The target is a glutathione transferase from the fungus Rhizophagus, and the sequence used here may cover only one domain of the protein. The site is a broad, mostly helical surface that mixes hydrophobic side chains with polar and charged ones. The binder is a 65-residue minibinder with three helices.

Target sequence: MAITVFGRSVSAFNLILFYVLKELGLSYEFVQTTPEEVNSPDYLATKHPFGRTPSLNDDGFQIYETRAIARYLINKYQGTKSSTVLIPSDVQKAALVEQFISVETSYYTQPLNKMLTQLILVKKQGNEPDLKIVNETREEIEKNLDV

Starting binder: SLKRAFRNIKREVRRILKSSESKFVEDLSEFQSESLLIFLKAGGGEDAKEVKKEFRELVKEVIKQ

This is the structural model for those sequences.
Amino acid sequence: MAITVFGRSVSAFNLILFYVLKELGLSYEFVQTTPEEVNSPDYLATKHPFGRTPSLNDDGFQIYETRAIARYLINKYQGTKSSTVLIPSDVQKAALVEQFISVETSYYTQPLNKMLTQLILVKKQGNEPDLKIVNETREEIEKNLDV
Amino acid sequence: SLKRAFRNIKREVRRILKSSESKFVEDLSEFQSESLLIFLKAGGGEDAKEVKKEFRELVKEVIKQ
Repeated sequence: MAITVFGRSVSAFNLILFYVLKELGLSYEFVQTTPEEVNSPDYLATKHPFGRTPSLNDDGFQIYETRAIARYLINKYQGTKSSTVLIPSDVQKAALVEQFISVETSYYTQPLNKMLTQLILVKKQGNEPDLKIVNETREEIEKNLDV
Repeated sequence: SLKRAFRNIKREVRRILKSSESKFVEDLSEFQSESLLIFLKAGGGEDAKEVKKEFRELVKEVIKQ
């Protein structure tokens, strides 16, 4: 059994995957990638067609997208190498876990990334942030927090 | 419980909204790492504070390598 993770060691999405692997009791090989590698024809064709990390190989099975990888590992390995439960077997409990993950993604992370884009990334590109977008997005998040 | 995990996540989002611009990137990156894990571990009964502690220990191990 050979699990290989491709990515950049100190990124949010890679750290999630390392945590999941540790909780499931799985050993793995880590291959650190460079920006040149993730944009190479080989990486795009075989590992991640959008040129991003992480991606994972499990004994020949190649998969990308952090949440999909986590689901794959949990589905295949939960209960085999450790006693940790990440997704309950009860269908309704598993659905509630998914519901809250989806809520967090849609109503908190997505608008926070919209703020990040304006406050940080637009400036790095030599442009001015659109403060109307920032203020409206902040108000949206504050409304979502009241729910 | 999942409801307690959700309240903790909302508290973290409120904190991030009050962060200075310079700290916002770091806080958001930390939040993105922890939020998925907090919900997964809450489904198994683990407290959000313990998940954050475990995650910080993992980060230290990764940086050492």

Every structure and outcome below is predicted by a model, and none has been tested in the laboratory. Each mutant carries replacements in the binder and is compared with the current lead, which at first is the starting design.

Q: What happens when the binder receives K10E, L28A and E61K?

A: Predicted affinity is far lower. In the lead, K10 on helix 1 hydrogen-bonds to the backbone of target L145, L28 on helix 2 rests against target L112 and L116, and E61 on helix 3 forms a salt bridge with target K22. The mutant cannot be placed reliably, so its contacts are unknown. Shrinking a hydrophobic side chain and reversing two charges could each contribute.

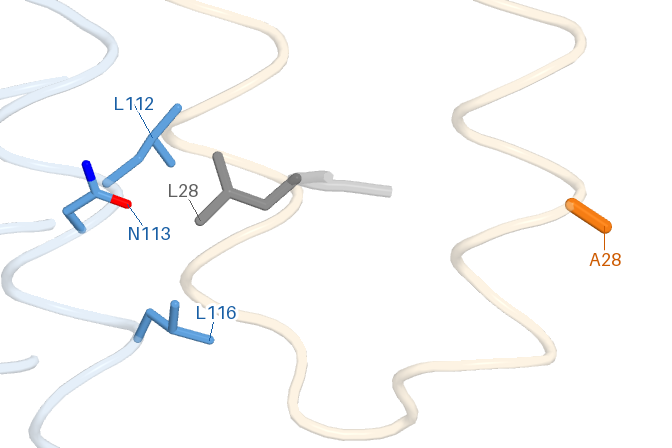
L28A is overlaid on the lead's pose near target L112, N113 and L116, with the old side chain gray, the new one orange and target residues blue. Each close-up shows one of several predicted models, with close polar atoms joined by dashes; the text counts only contacts that most of the models share.

Q: How does a mutant with L2F, L58A and I63F fare?

A: It is a much poorer predicted binder. F2 meets the same target residues as the leucine did, L96, V97 and F100. On helix 3, A58 loses target F18, while F63 reaches target S9, V10 and L15. Binder V62 loses S9 and L15, so the new ring may displace its neighbour rather than add to the interface.

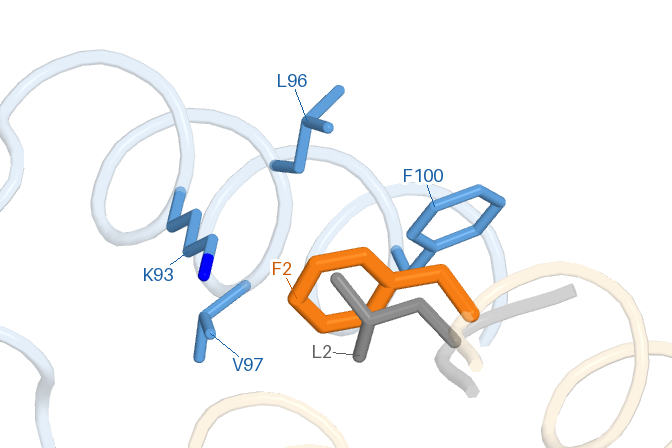
L2F is shown with target K93, L96, V97 and F100.

Q: What do Q32K and L58R do together?

A: The predicted effect is negative. K32 keeps the glutamine's hydrogen bond to target N113 and also touches target T109. R58 gains a salt bridge with target E23 but loses the leucine's contact with target F18. An exposed ion pair may be poor compensation for covering an aromatic ring.

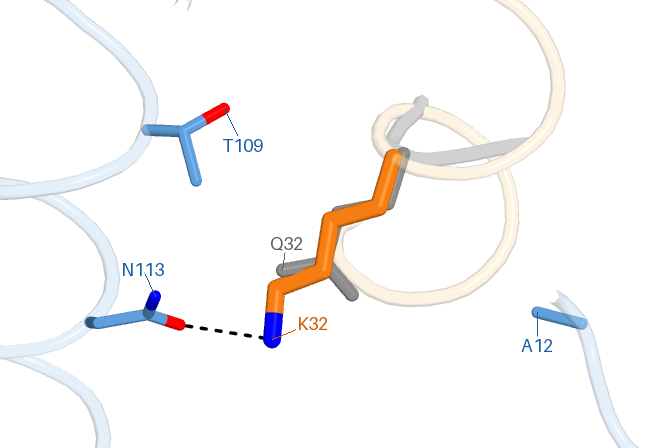
Q32K is shown with target A12, T109 and N113.

Q: What about S33Q, V51H and E54N?

A: This mutant is predicted to bind far more weakly. In the lead, the small S33 sits against target A12, V51 grazes target Y19, and E54 hydrogen-bonds to that tyrosine. No dependable binding position emerges for the mutant. Glutamine may crowd A12, and the shorter asparagine may fall short of Y19.

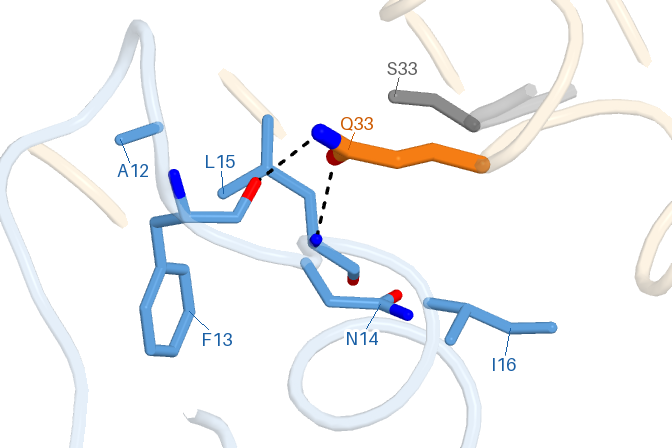
S33Q is shown with target residues A12 through I16.

Q: What follows from shortening two helix 1 side chains with V13A and L17V?

A: The mutant scores below the current lead. A13 still touches target Y108 and L145. V17 stays near target R138, I141 and E142, but loses the leucine's contact with target M115 and its backbone hydrogen bond to R138. The smaller side chains probably fill this hydrophobic patch less fully, and a new salt bridge from binder R14 to target D146 does not make up the difference.

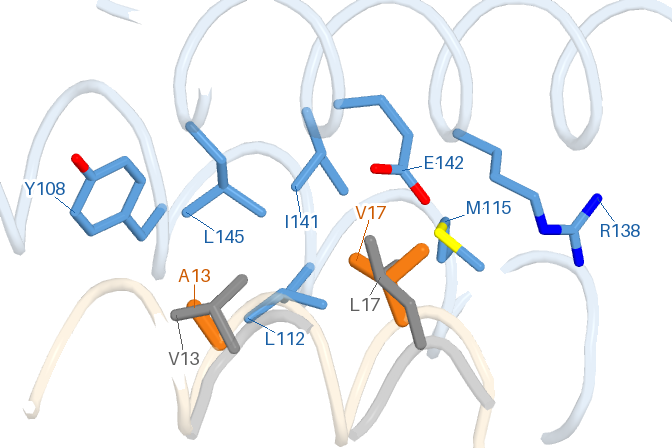
L17V and V13A are shown with target Y108, M115, R138, I141, E142 and L145.

Q: How does helix 3 respond to V59E and E61D?

A: Predicted affinity is lower. E59 still touches target L15, but now puts a charge against a hydrophobic side chain. D61 keeps the glutamate's charge yet loses the salt bridge with target K22, plausibly because it is one carbon shorter.

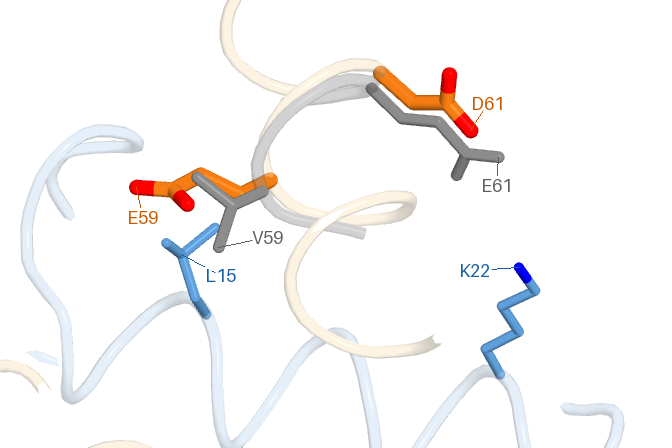
V59E and E61D are shown with target L15 and K22.

Q: What is the result of R14Q, E21L and L58I?

A: The predicted effect is strongly negative. Q14 loses the arginine's hydrogen bond to the backbone of target L145. L21 exchanges a salt bridge with target K123 for hydrophobic contact with target L119 and I120. I58 keeps target F18 and Y19 and adds K22. The lost polar links are a possible cause, although the change in shape at 58 may matter too.

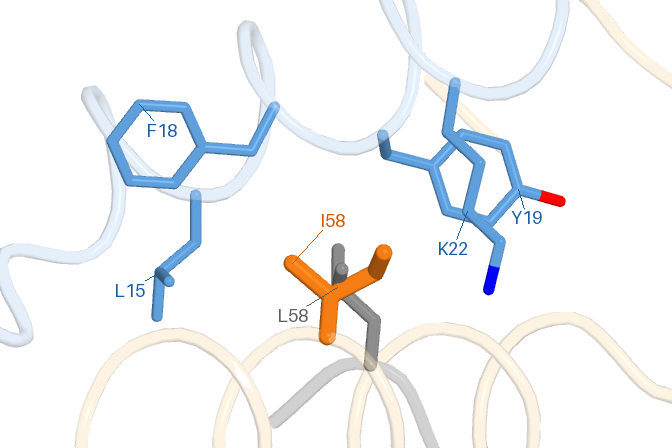
L58I is shown with target L15, F18, Y19 and K22.

Q: How do E21R and L28E, both on helix 2, affect the design?

A: They make a far poorer predicted binder. The model finds no convincing arrangement for the complex. Judging from the lead, R21 would face the like-charged target K123, and E28 would press a carboxylate against target L112 and L116. Both are chemical mismatches.

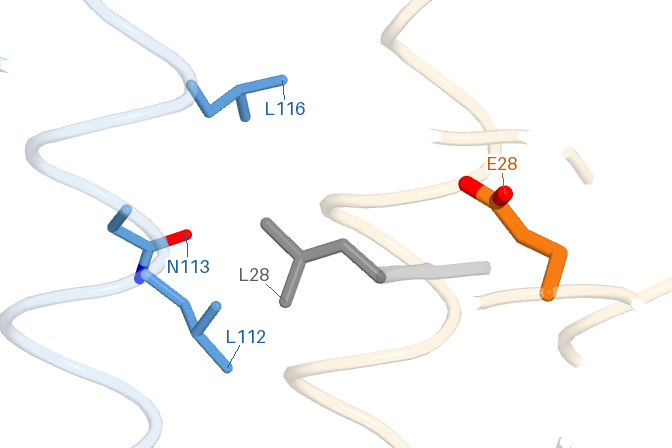
L28E is overlaid on the lead's pose near target L112, N113 and L116.

Q: What comes of combining L2V, L17G and E54K?

A: Predicted affinity is much lower. The mutant's position on the target is too uncertain to read contacts from. Glycine removes the side chain that meets target M115, I141 and E142, and tends to loosen a helix. Valine offers less reach toward target L96, V97 and F100, while lysine replaces the glutamate that bonds to target Y19.

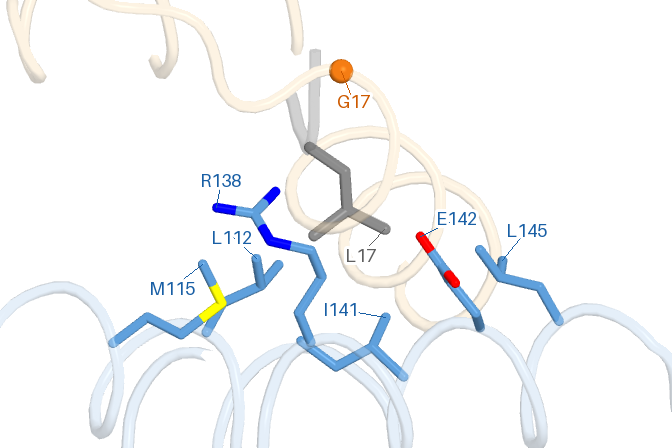
L17G is overlaid on the lead's pose near target M115, R138, I141 and E142.

Q: What do L28F and G44N bring to helix 2?

A: The mutant is predicted to bind more tightly and becomes the current lead, so both replacements carry forward. F28 keeps target L112 and L116 and extends to T109 and N113, while N44 rests against target V85, which glycine only brushed. Binder Q32 gives up its hydrogen bond to N113. The larger ring probably fills available space, though its contribution cannot be separated from the asparagine's.

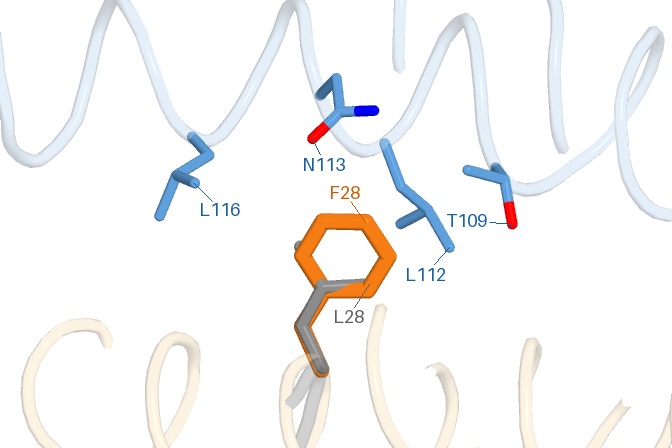
L28F is shown with target T109, L112, N113 and L116.

Q: How do K10Q and L17F compare with that design?

A: They score far below it. Q10 hydrogen-bonds to target Y108 instead of the backbone of target L145, and binder R14 also loses its bond to that backbone. F17, despite its size, loses target M115 and the backbone hydrogen bond to target R138. Valine lost the same contacts, which suggests that leucine's particular shape suits this spot.

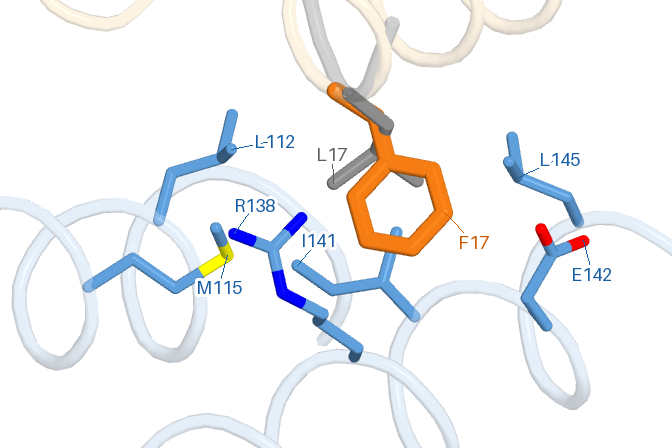
L17F is shown with target M115, R138, I141 and E142.

Q: What happens with F28Y, V51A and F55Y?

A: Predicted affinity is lower. Binder Y28 adds hydrogen bonds to target N113 and the backbone of target T109. Y55 extends from target L15 to I16 and Y19, while A51 remains peripheral. However, binder K41 loses contact with Y19, and E54 loses its hydrogen bond to it. Those losses, or the cost of stripping water from the new hydroxyls, may outweigh the gains.

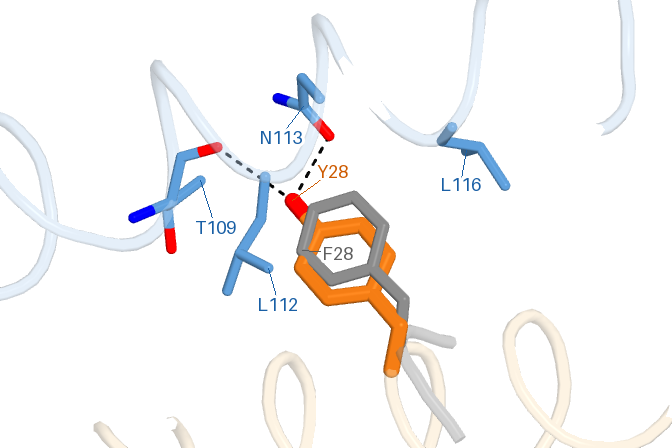
F28Y is shown with target T109, L112, N113 and L116.

Q: What about the conservative set V13I, L58I and E61D?

A: It gives a poorer predicted binder. I13 keeps target Y108 and L145, I58 touches target F18, Y19 and K22, and position 61 only skims K22 with either acid. Elsewhere, binder I9 loses Y108 and L40 loses target I74 and L86, while R14 and N44 gain polar links. These mixed shifts do not clearly explain the result.

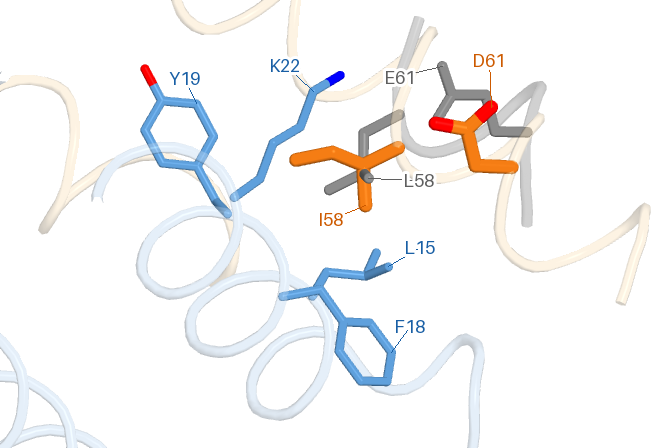
L58I and E61D are shown with target L15, F18, Y19 and K22.

Q: What is the effect of F6N, L36P and L37I?

A: This is a better predicted binder, and it becomes the current lead with all three replacements. N6 keeps target F100 but gives up V103 and Y108. P36 touches target I16, whereas leucine touched I101, and I37 stays against target Y19. Binder R14 gains a salt bridge with target D146, F55 reaches Y19, and L58 reaches target L15. Losing an aromatic ring and putting proline in a helix would usually be costly. The binder may settle slightly differently, but the contacts do not establish why it improves.

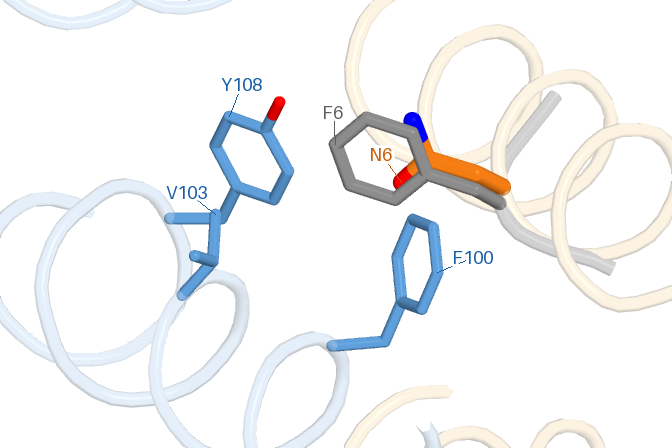
F6N is shown with target F100, V103 and Y108.

Q: How does the design fare with E46H and F55E?

A: It is predicted to bind much more weakly. Loop position 46 goes from a glancing contact with target Y19 to no lasting contact. E55 keeps target L15 but loses Y19, as does binder E54, and binder K41 loses its salt bridge with target E23. A charge in place of the ring probably unsettles this whole patch.

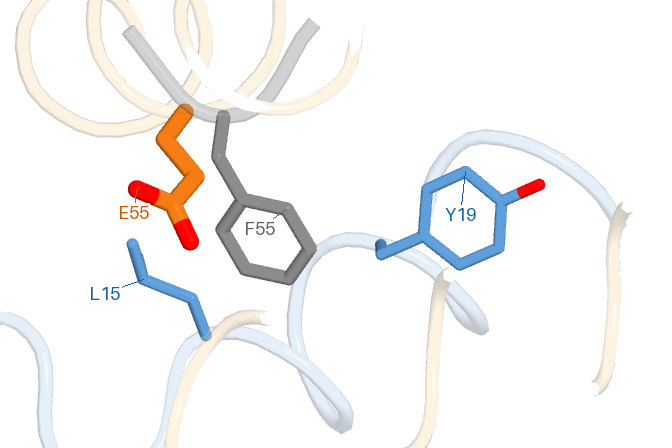
F55E is shown with target L15 and Y19.

Q: And with F39K and F55I?

A: The mutant scores far below the current lead. In the lead, F39 lies against target F100, I101 and E104, and F55 against target L15 and Y19. The mutant has no trustworthy modelled position. Lysine could in principle pair with E104, but neither new side chain offers a phenylalanine's broad hydrophobic face.

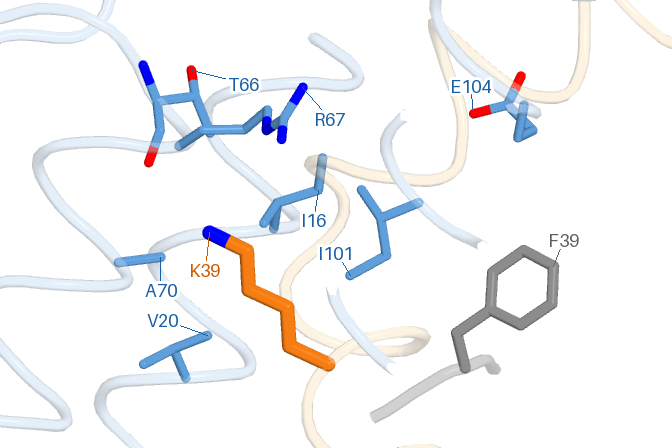
F39K is overlaid on the lead's pose near target I16, V20, I101 and E104.

Q: What do I9Q and F24R do?

A: Their predicted effect is large and negative. In the lead, I9 touches target Y108, and F24 covers target L112, M115 and L116. The model cannot settle on a placement for the mutant. Both replacements bring polar groups to largely nonpolar surfaces, where arginine's charge would probably be especially costly.

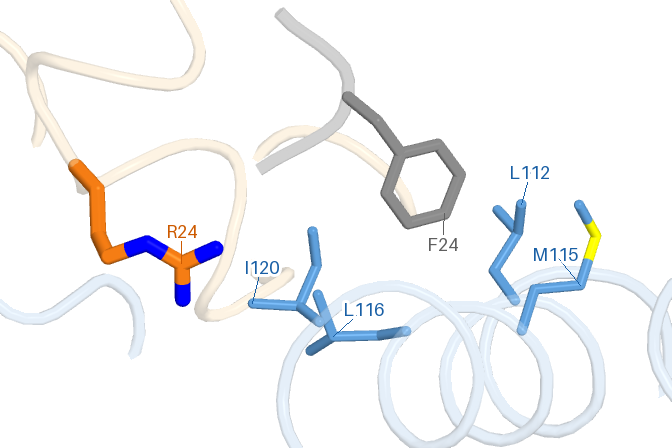
F24R is overlaid on the lead's pose near target L112, M115, L116 and I120.

Q: What results from S29E, S33G and E34Q in the middle of helix 2?

A: Predicted affinity is lower. E29 moves against target A12, G33 keeps only a trace of the serine's contact with it, and position 34 stays clear of the target. Binder E54 and F55 both lose their close fit against target Y19. Glycine may make the helix less firm, although the contacts identify no single cause.

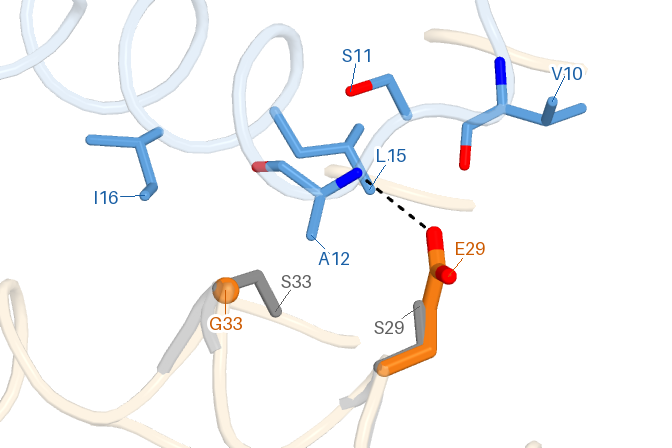
S33G and S29E are shown with target V10, S11, A12, L15 and I16.

Q: How do V25Q, K53E and V62L turn out?

A: The mutant is a poorer predicted binder. Q25 touches target L116 instead of I120, and position 53 makes no lasting target contact with either charge. L62 keeps target F18 but loses S9. The compact valines may simply fit these edges better.

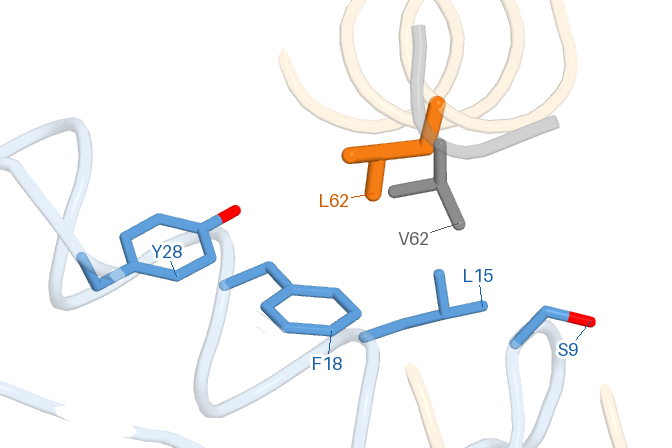
V62L is shown with target S9, L15, F18 and Y28.

The best design overall carries F6N, L28F, L36P, L37I and G44N. Its predicted affinity is far higher than that of the starting binder, and its interface is modelled with confidence.

Final binder: SLKRANRNIKREVRRILKSSESKFVEDFSEFQSESPIIFLKAGNGEDAKEVKKEFRELVKEVIKQ

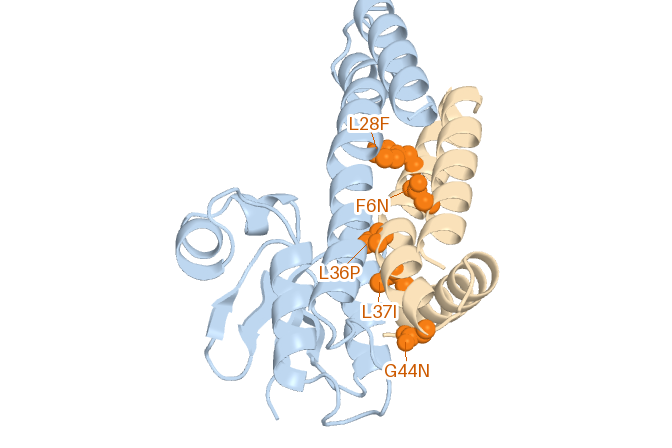
The final complex shows the target in pale blue and the binder in pale orange, with side chains that differ from the start as orange spheres.

Q: What does this target want from a binder?

A: The predictions favor well-fitted hydrophobic side chains on all three helices, although replacements were always made in groups, so single-position preferences remain inferences. On helix 2, they favor phenylalanines at 24 and 28 over target L112 and L116, and at 39 against target F100 and I101. On helix 1, V13 suits target Y108 and L145, and L17 suits target M115 and I141. On helix 3, F55 and L58 cover target L15, F18 and Y19.

Around these patches, the favored design links binder K10 and R14 to the backbone of target L145, and binder E54 to target Y19. It pairs binder R14, E21, K41 and E61 with target D146, K123, E23 and K22, respectively. It keeps a small serine at 33, and accommodates N6, P36, I37 and N44.

The predictions argue against charges on the hydrophobic patches, reversed salt bridges and glycine in the contacting helices. They also discourage assuming that a bulkier side chain or an extra hydrogen bond will help, since several mutants gain contacts and still score below the lead.